# Designing a nanobody against a bacterial SnoaL-like domain-containing protein

Target sequence: MTNATVLEDLFDRWERVWHEGAFDLVESCVAPSYVRHDEMGDRTVAREDYAAELSRLRQARPDIRIIVYDHSFEGDRAWFRFTMKWTDLESSEVRTRAGLQSYRTEAGRLAETWVIMQPVGSAWSDTVAQASWTGRAPGR

Starting nanobody, numbered sequentially along its chain: EVQLVESGGGLVQPGRSLTLSCAASGFTFSDYVMGWYRQAPGKQRELVAAIYKGNTNYADSVKGRFTISRDNAKNSIYLQMNSLRPEDTALYYCAAMDLLTGDGYWGQGTQVTVSS

Folding the sequences together gives this model.
């Protein structure tokens, strides 16, 4: 199994956690301790805390999608160019936020991430997105 | 609605201490990354300190002098600023950020002025 196949399988599973709520997959996706780098600095997040926060996010934004336009895998590293999209439940307005995110993996699991996002209301101007985060068809 | 209200700013002499407070409402406080930013006139806004659960981080320029703390029962964070220097003069903003989405909220700021 090549490193690219390992990452494709990992991010196909991670997409199902985000988009389908497949939380039984979290232990196979995320290392026990996960380091996150963003505009408020660096922090270590326990896998259980990360899963709990994602569950709350999905409850608040049940139609959330992370739409990927580009990705690249090399060795144990991945990056994605994406737009986060959801409907705000109180206003019923569709909202978006454009971003870039890279990952380091260990033993086929997410170990460390760097994320930068533009303000709410932003979106990449692309008209065509990848069929899935990895570009592989999800099986029509 | 999310509200963040800072207090505790003022004029102090170099070498002295000051404690900033930020009261938060309108969200589940314990789930957010909370922090302090500052902006001096003509400068970019910069992160000073942040706290998430038991994890803290600090700008290099304030390490060893400033301490961020969090009281979930009071929905508040604090910034203890020791050994203040003139270059710490800035408008200090409380901020909250959702861990996953990066959605951010800002207070209106409290002025800290360090001068002789």
């Amino acid at each position: 199994m090549t490193n690219a196949t390992v990452l494709e399988d990992l991010f196909d599973r991670w997409e199902r956690v985000w988009h389908e709520g497949a939380f039984d997959l979290v232990e196979s996706c995320v290392a026990p301790s996960y380091v996150r780098h963003d505009e408020m600095g660096d922090r270590t997040v326990a896998r259980e805390d990360y899963a709990a926060e994602l569950s709350r996010l999905r409850q608040a934004r049940p139609d959330i999608r992370i739409i990927v336009y580009d990705h690249s895998f090399e060795g144990d590293r991945a990056w994605f160019r994406f737009t986060m999209k959801w409907t705000d439940l109180e206003s019923s307005e569709v909202r978006t936020r454009a971003g870039l995110q890279s990952y380091r993996t260990e033993a086929g699991r997410l170990a460390e991430t760097w994320v930068i996002m533009q303000p709410v209301g932003s979106a990449w101007s692309d008209t065509v997105a990848q069929a899935s985060w990895t570009g592989r068809a999800p099986g029509r | 609605e999310v509200q963040l209200v800072e207090s505790g700013g003022g004029l102090v002499q170099p070498g002295r201490s000051l404690t900033l407070s930020c009261a938060a409402s309108g969200f589940t406080f314990s789930d957010y990354v909370m922090g302090w930013y500052r902006q001096a006139p003509g400068k970019q806004r910069e992160l000073v300190a942040a706290i998430y659960k038991g994890n803290t981080n600090y700008a290099d320029s304030v390490k060893g002098r400033f301490t961020i703390s969090r009281d979930n029962a009071k929905n508040s964070i604090y910034l203890q600023m020791n050994s203040l220097r003139p270059e710490d003069t800035a408008l200090y903003y409380c901020a909250a950020m959702d861990l996953l989405t990066g959605d951010g909220y800002w207070g209106q700021g409290t002025q800290v002025t360090v001068s002789s």

Every structure and outcome here is computed, and none has been measured.

## V33P/L100T/D103E

Would V33P/L100T/D103E improve on the starting nanobody, the initial reference?

Prediction: Probably not; it looks far worse. Binder Val33 rests on target Met40 and Arg43, binder Leu100 lies along a target helix, and binder Asp103 forms salt bridges with target Arg61 and Arg97. The mutant cannot be placed reliably. Proline may distort CDR1, threonine offers less hydrophobic surface and glutamate shifts the charge outward, but their effects cannot be separated.

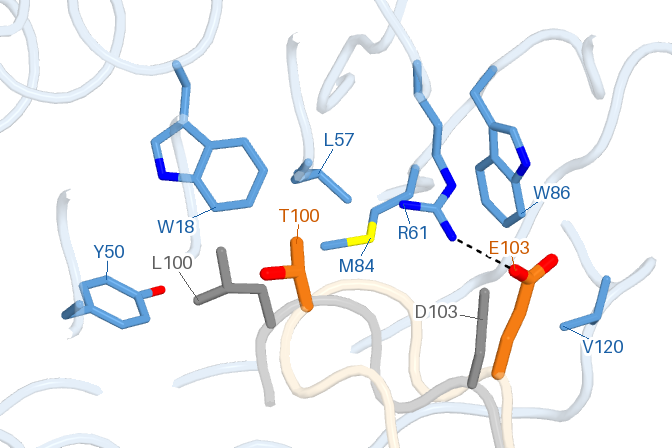
L100T and D103E with target Tyr50, Leu57 and Arg61, showing old side chains in gray, new ones in orange and target residues in blue. Each close-up shows one of several predicted models, with close polar atoms joined by dashes; the text follows the consensus of the predictions, so the two can differ.

## V33T/G104D

Where does V33T/G104D land relative to the reference?

Prediction: Below it. Binder Thr33 keeps valine's contacts with target Met40 and Arg43, while binder position 104 makes no lasting contact before or after. A polar hydroxyl beside methionine or the added negative charge may be unfavorable, but the contacts do not explain the drop.

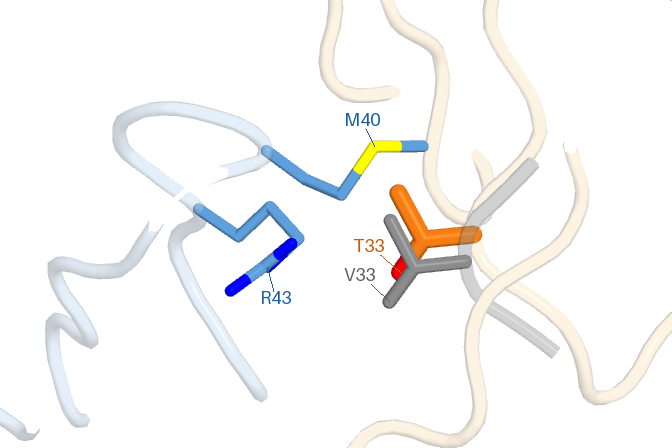
V33T with target Met40 and Arg43.

## V33W

Is V33W expected to bind more tightly than the reference?

Prediction: No, far less tightly. Binder Val33 fits against target Met40 and Arg43, whereas tryptophan yields no convincing complex. Its large double ring probably needs more room than this site offers.

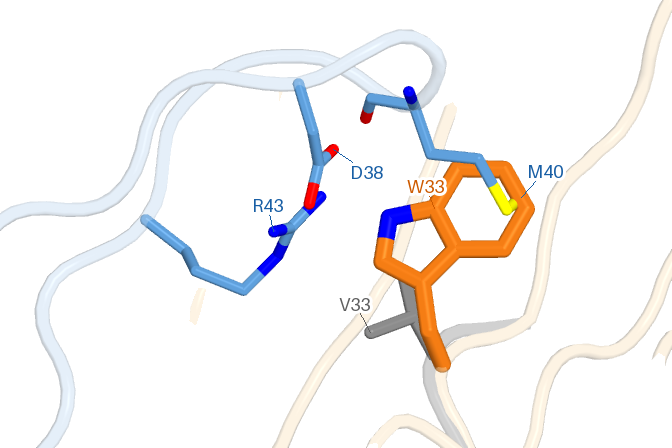
V33W laid onto the reference pose, with target Asp38, Met40 and Arg43.

## G102H

With G102H, would the modelled binder hold the target more firmly?

Prediction: Yes, more firmly. Binder Gly102, in CDR3, offers only a backbone hydrogen bond to target Arg97. Histidine keeps that bond, settles against target Asp38, Glu39, Val115 and Met117, and hydrogen-bonds to Glu39. Its polar ring seems well suited to a space between an acidic loop and hydrophobic strand residues. This mutant becomes the reference.

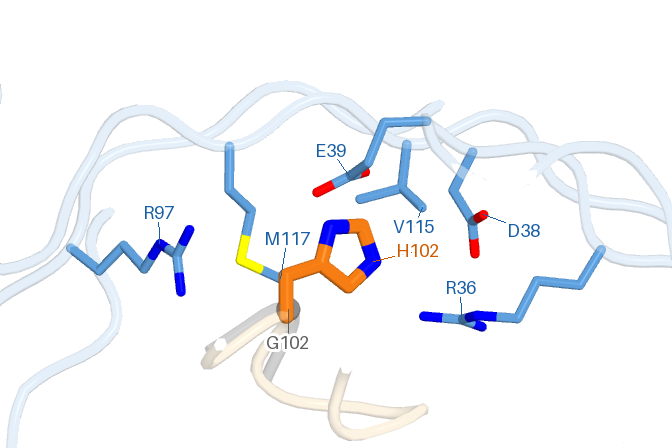
G102H with target Asp38, Glu39, Arg97, Val115 and Met117.

## M34R/N57R

Does M34R/N57R help or harm predicted binding?

Prediction: It harms it greatly. Binder Met34 only grazes target Met40, and binder Asn57 hydrogen-bonds to the backbone of target Asp42. With both arginines, no dependable arrangement emerges. Position 34 usually faces a nanobody's core, where charge is costly, and a long side chain at 57 could crowd the target loop.

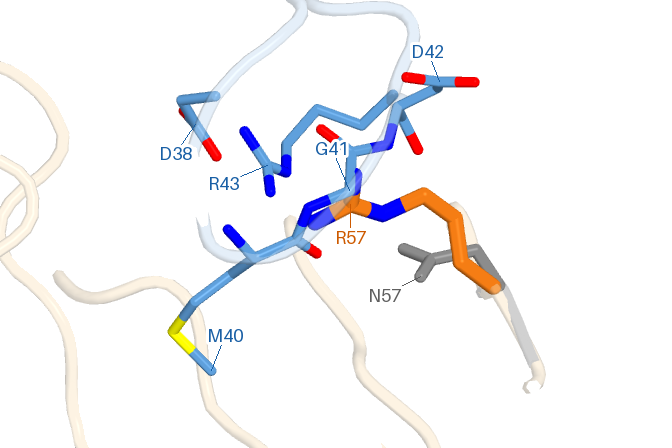
N57R laid onto the reference pose, with target Met40, Gly41, Asp42 and Arg43.

## D31T/G54E/N55S

Is D31T/G54E/N55S a gain, a loss or neutral for computed binding?

Prediction: A gain. Binder Asp31 forms a salt bridge with target Arg56 but sits near the like charge of target Glu53; neutral threonine touches both. Binder Ser55 keeps asparagine's bond to the backbone of target Thr44 and adds contact with target Arg43, while binder position 54 stays unengaged. Reduced repulsion or a closer CDR2 fit could contribute, though neither is isolated. All three changes enter the reference.

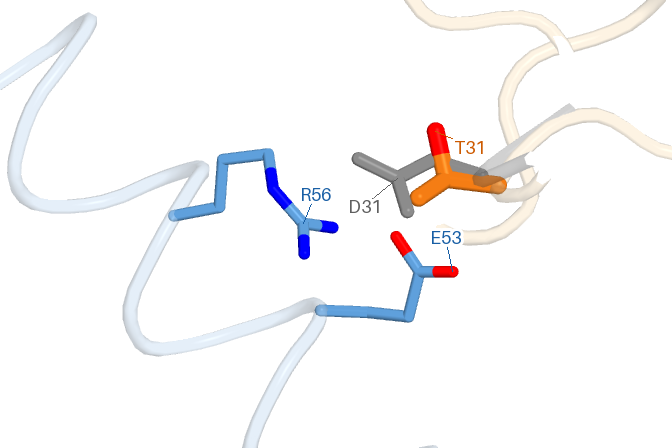
D31T with target Glu53 and Arg56.

## T31N/G35Y/M97Y

Would T31N/G35Y/M97Y make the binder better?

Prediction: Probably not; it looks far worse. In the reference, binder Thr31 meets target Glu53 and Arg56, binder Gly35 skims target Met40, and binder Met97 lies against target Glu39 and Met40. The mutant's position on the target is uncertain. Two new tyrosines plausibly overfill the space that receives Met40, although no single change can be blamed.

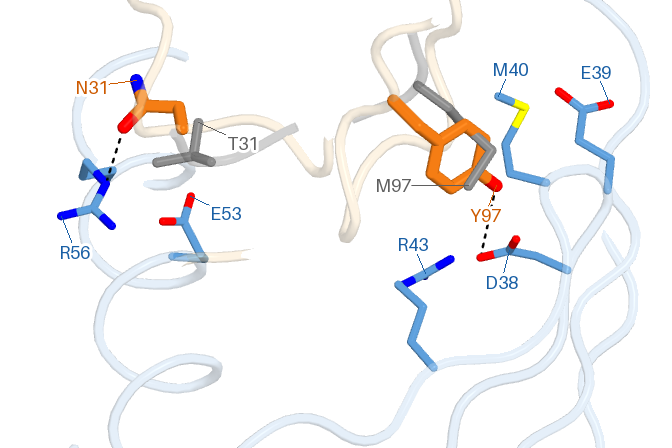
M97Y and T31N with target Glu39, Met40, Glu53 and Arg56.

## T101F

Where does T101F stand against the reference?

Prediction: Far below it. Like threonine, binder Phe101 touches target Leu57, Arg61 and Met84 and makes a backbone hydrogen bond to target Arg97. The losses appear elsewhere: binder Thr31 leaves target Glu53 and Arg56, and binder Tyr52 loses its bond to Glu53. Binder Lys53 does gain a salt bridge with target Asp49. This rearrangement suggests that the bulky ring shifts how the nanobody sits.

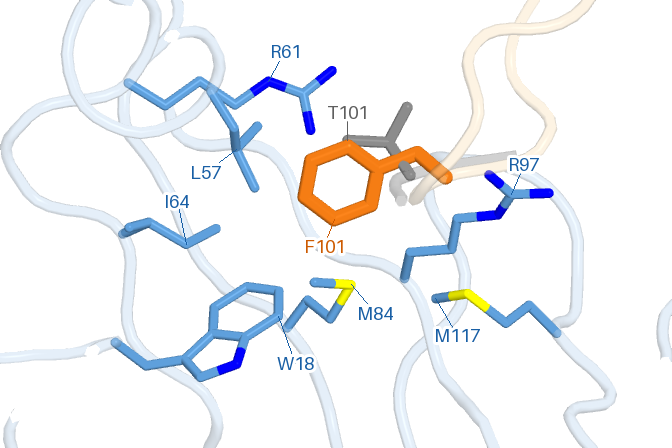
T101F with target Leu57, Arg61, Met84 and Arg97.

## T31V/N57D/A95S

Is T31V/N57D/A95S predicted to bind more tightly than the reference?

Prediction: No, about as tightly. Binder Val31 keeps threonine's contacts with target Glu53 and Arg56, suggesting that the hydroxyl is dispensable. Binder Asp57 still bonds to the backbone of target Asp42, but brings like charges together and loses contact with target Met40 and Gly41. Binder position 95 remains peripheral. A new bond from binder His102 to target Asp38 may compensate, and the reference stands.

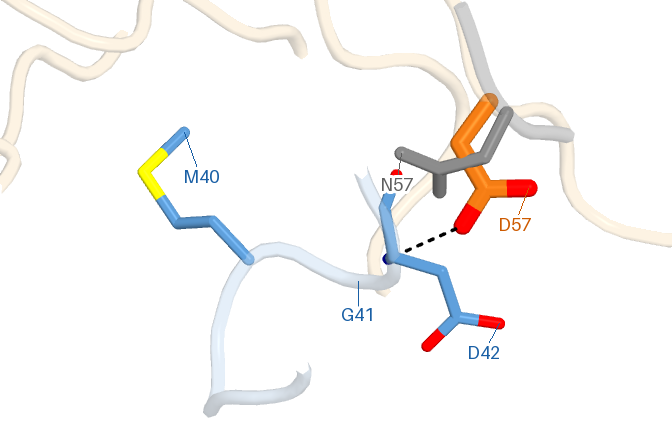
N57D with target Met40, Gly41 and Asp42.

## V33D/N57I/T101Y

Would V33D/N57I/T101Y give the modelled binder a firmer hold?

Prediction: No, a much weaker one. No trustworthy complex emerges, and each change is suspect. Binder Asp33 puts charge where valine meets target Met40, and binder Ile57 lacks the amide suited to the backbone of target Met40 and Asp42. Binder Tyr101, like phenylalanine before it, adds bulk where threonine fits against target Leu57, Arg61 and Met84.

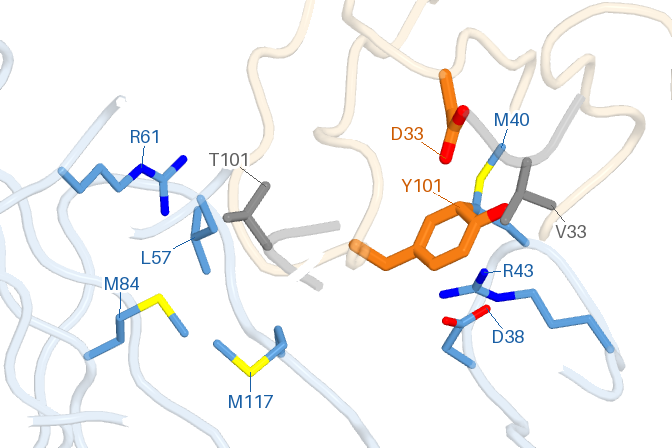
T101Y and V33D with target Met40, Arg43, Leu57, Arg61 and Met84.

## Y52R

Plainly put, does Y52R help or harm predicted binding?

Prediction: It harms it severely. Binder Tyr52, in CDR2, lies against target Arg43 and Val45 and hydrogen-bonds to target Glu53. The arginine mutant has no reliable placement, probably because it removes the aromatic surface and sets a positive charge beside Arg43.

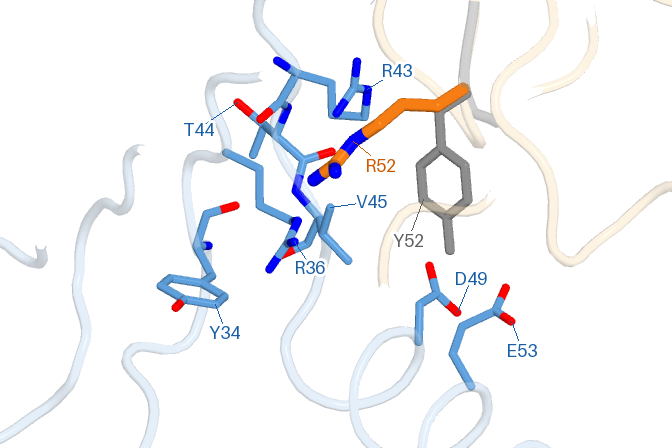
Y52R laid onto the reference pose, with target Arg43, Val45 and Glu53.

## T56I/G104K

Does T56I/G104K count as a gain, a loss or neutral for expected binding?

Prediction: A gain. Where glycine has no stable partner, binder Lys104 lies against target Glu39 and forms a salt bridge with it. Binder position 56 stays out of steady contact. Elsewhere, binder Lys53 pairs with target Asp49 and binder His102 bonds to target Asp38, while some contacts lapse, including the bond from binder Tyr52 to target Glu53.

Charge matching at 104 is a likely explanation and fits the earlier decline with aspartate there, but neither change is tested alone. This mutant becomes the reference.

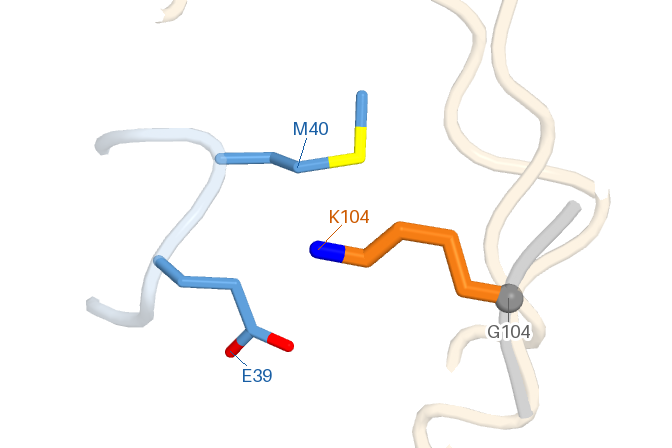
G104K with target Glu39 and Met40.

## T31K/A50Q/N57V

Would T31K/A50Q/N57V improve the binder?

Prediction: Probably not; it looks much worse. Binder Lys31 keeps little of threonine's contact with target Glu53, and binder Val57 loses asparagine's bond to the backbone of target Asp42. Binder Gln50 trades alanine's packing on target Met40 for hydrogen bonds to that residue's backbone and to target Arg43. Binder Val33 and Leu47 also lose Met40, suggesting that new polar bonds do not repay a disrupted hydrophobic pocket.

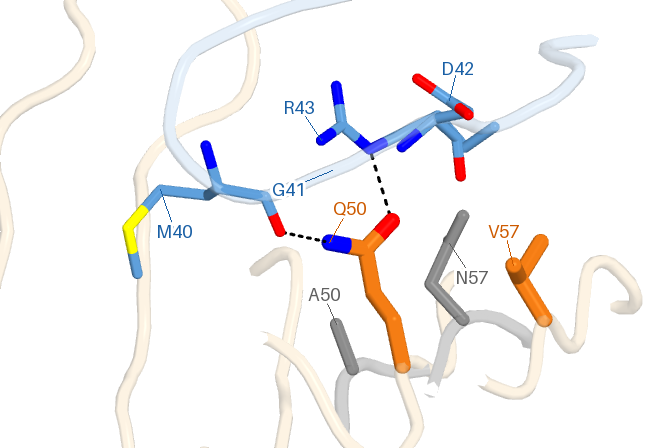
A50Q and N57V with target Met40, Gly41, Asp42 and Arg43.

## T28A/F29V/T31D

Where does T28A/F29V/T31D land relative to the reference?

Prediction: On par, so the reference is kept. Binder positions 28 and 29 have no steady target partner in either form. Binder Asp31 touches target Arg56, whereas threonine touches target Glu53. Aspartate's return without a clear penalty cautions against crediting the earlier gain to D31T alone.

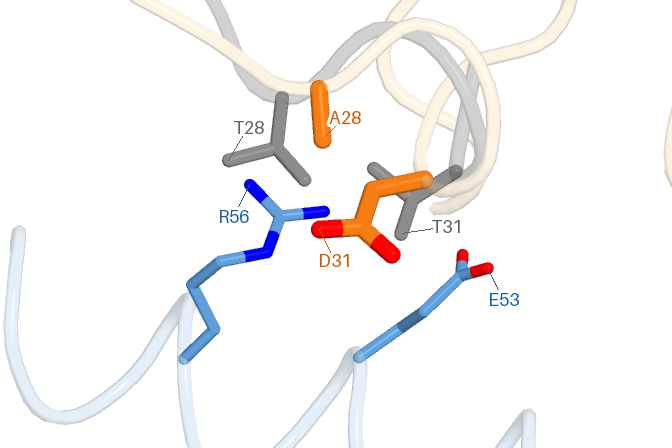
T31D and T28A with target Glu53 and Arg56.

## Y32Q/M34L

Is Y32Q/M34L expected to bind more tightly than the reference?

Prediction: No, about as tightly. Neither tyrosine nor glutamine at binder position 32 engages the target consistently, and binder Leu34, like methionine, only brushes target Met40. Leucine presumably preserves the hydrophobic interior beneath CDR1. Neither change is carried forward.

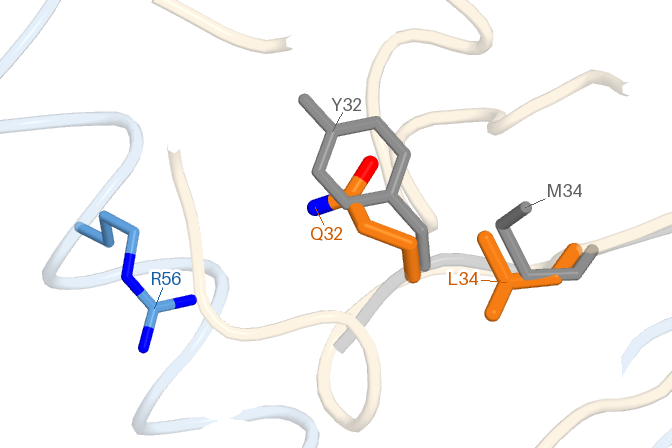
M34L and Y32Q with target Arg56.

## M34F/M97N/D103Q

With M34F/M97N/D103Q, would the modelled binder grip more firmly?

Prediction: No, far less firmly. Binder Gln103 replaces aspartate's salt bridges to target Arg61 and Arg97 with a hydrogen bond to Arg61. Binder Asn97 keeps methionine's contact with target Met40 but loses target Glu39, as does binder His102. Binder position 34 remains marginal to the interface. Lost charge pairing and looser packing at Glu39 are both plausible causes.

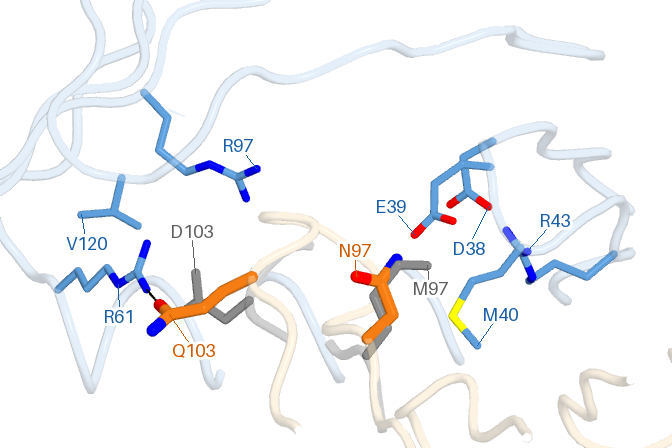
M97N and D103Q with target Glu39, Met40, Arg61 and Arg97.

## D31T/G54E/N55S/T56I/G102H/G104K

The best design overall combines these changes. It is predicted to be far better than the start, and its interface is modelled with confidence.

Final sequence: EVQLVESGGGLVQPGRSLTLSCAASGFTFSTYVMGWYRQAPGKQRELVAAIYKESINYADSVKGRFTISRDNAKNSIYLQMNSLRPEDTALYYCAAMDLLTHDKYWGQGTQVTVSS

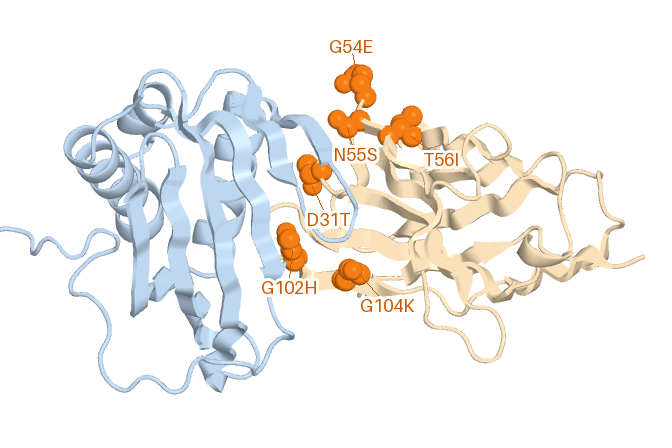
The whole final complex, with the target in pale blue, the binder in pale orange and side chains that differ from the start as orange spheres.

## What this target wants from a binder

The predictions favor a hydrophobic pocket around target Met40, built from binder Val33, Tyr37, Leu47, Ala50 and Met97. Beside it, they favor aromatic binder Tyr52 against target Arg43 and Val45, and small polar side chains at binder positions 55 and 57 that bond to the target backbone.

In the binder's CDR3, Leu99 and Leu100 cover the target helix, with compact Thr101 alongside. Binder His102, the only improvement isolated as a single change, reaches target Asp38 and Glu39. The favored charges are complementary: negative at binder 103 for target Arg61 and Arg97, and probably positive at binder 104 for target Glu39. Binder position 31 appears more tolerant.

The predictions argue most directly against tryptophan at binder position 33, phenylalanine at 101 and arginine at 52. Combined changes also suggest avoiding bulk or charge in the pocket for target Met40, hydrophobic or long side chains at binder 57, and loss of the charge at binder 103.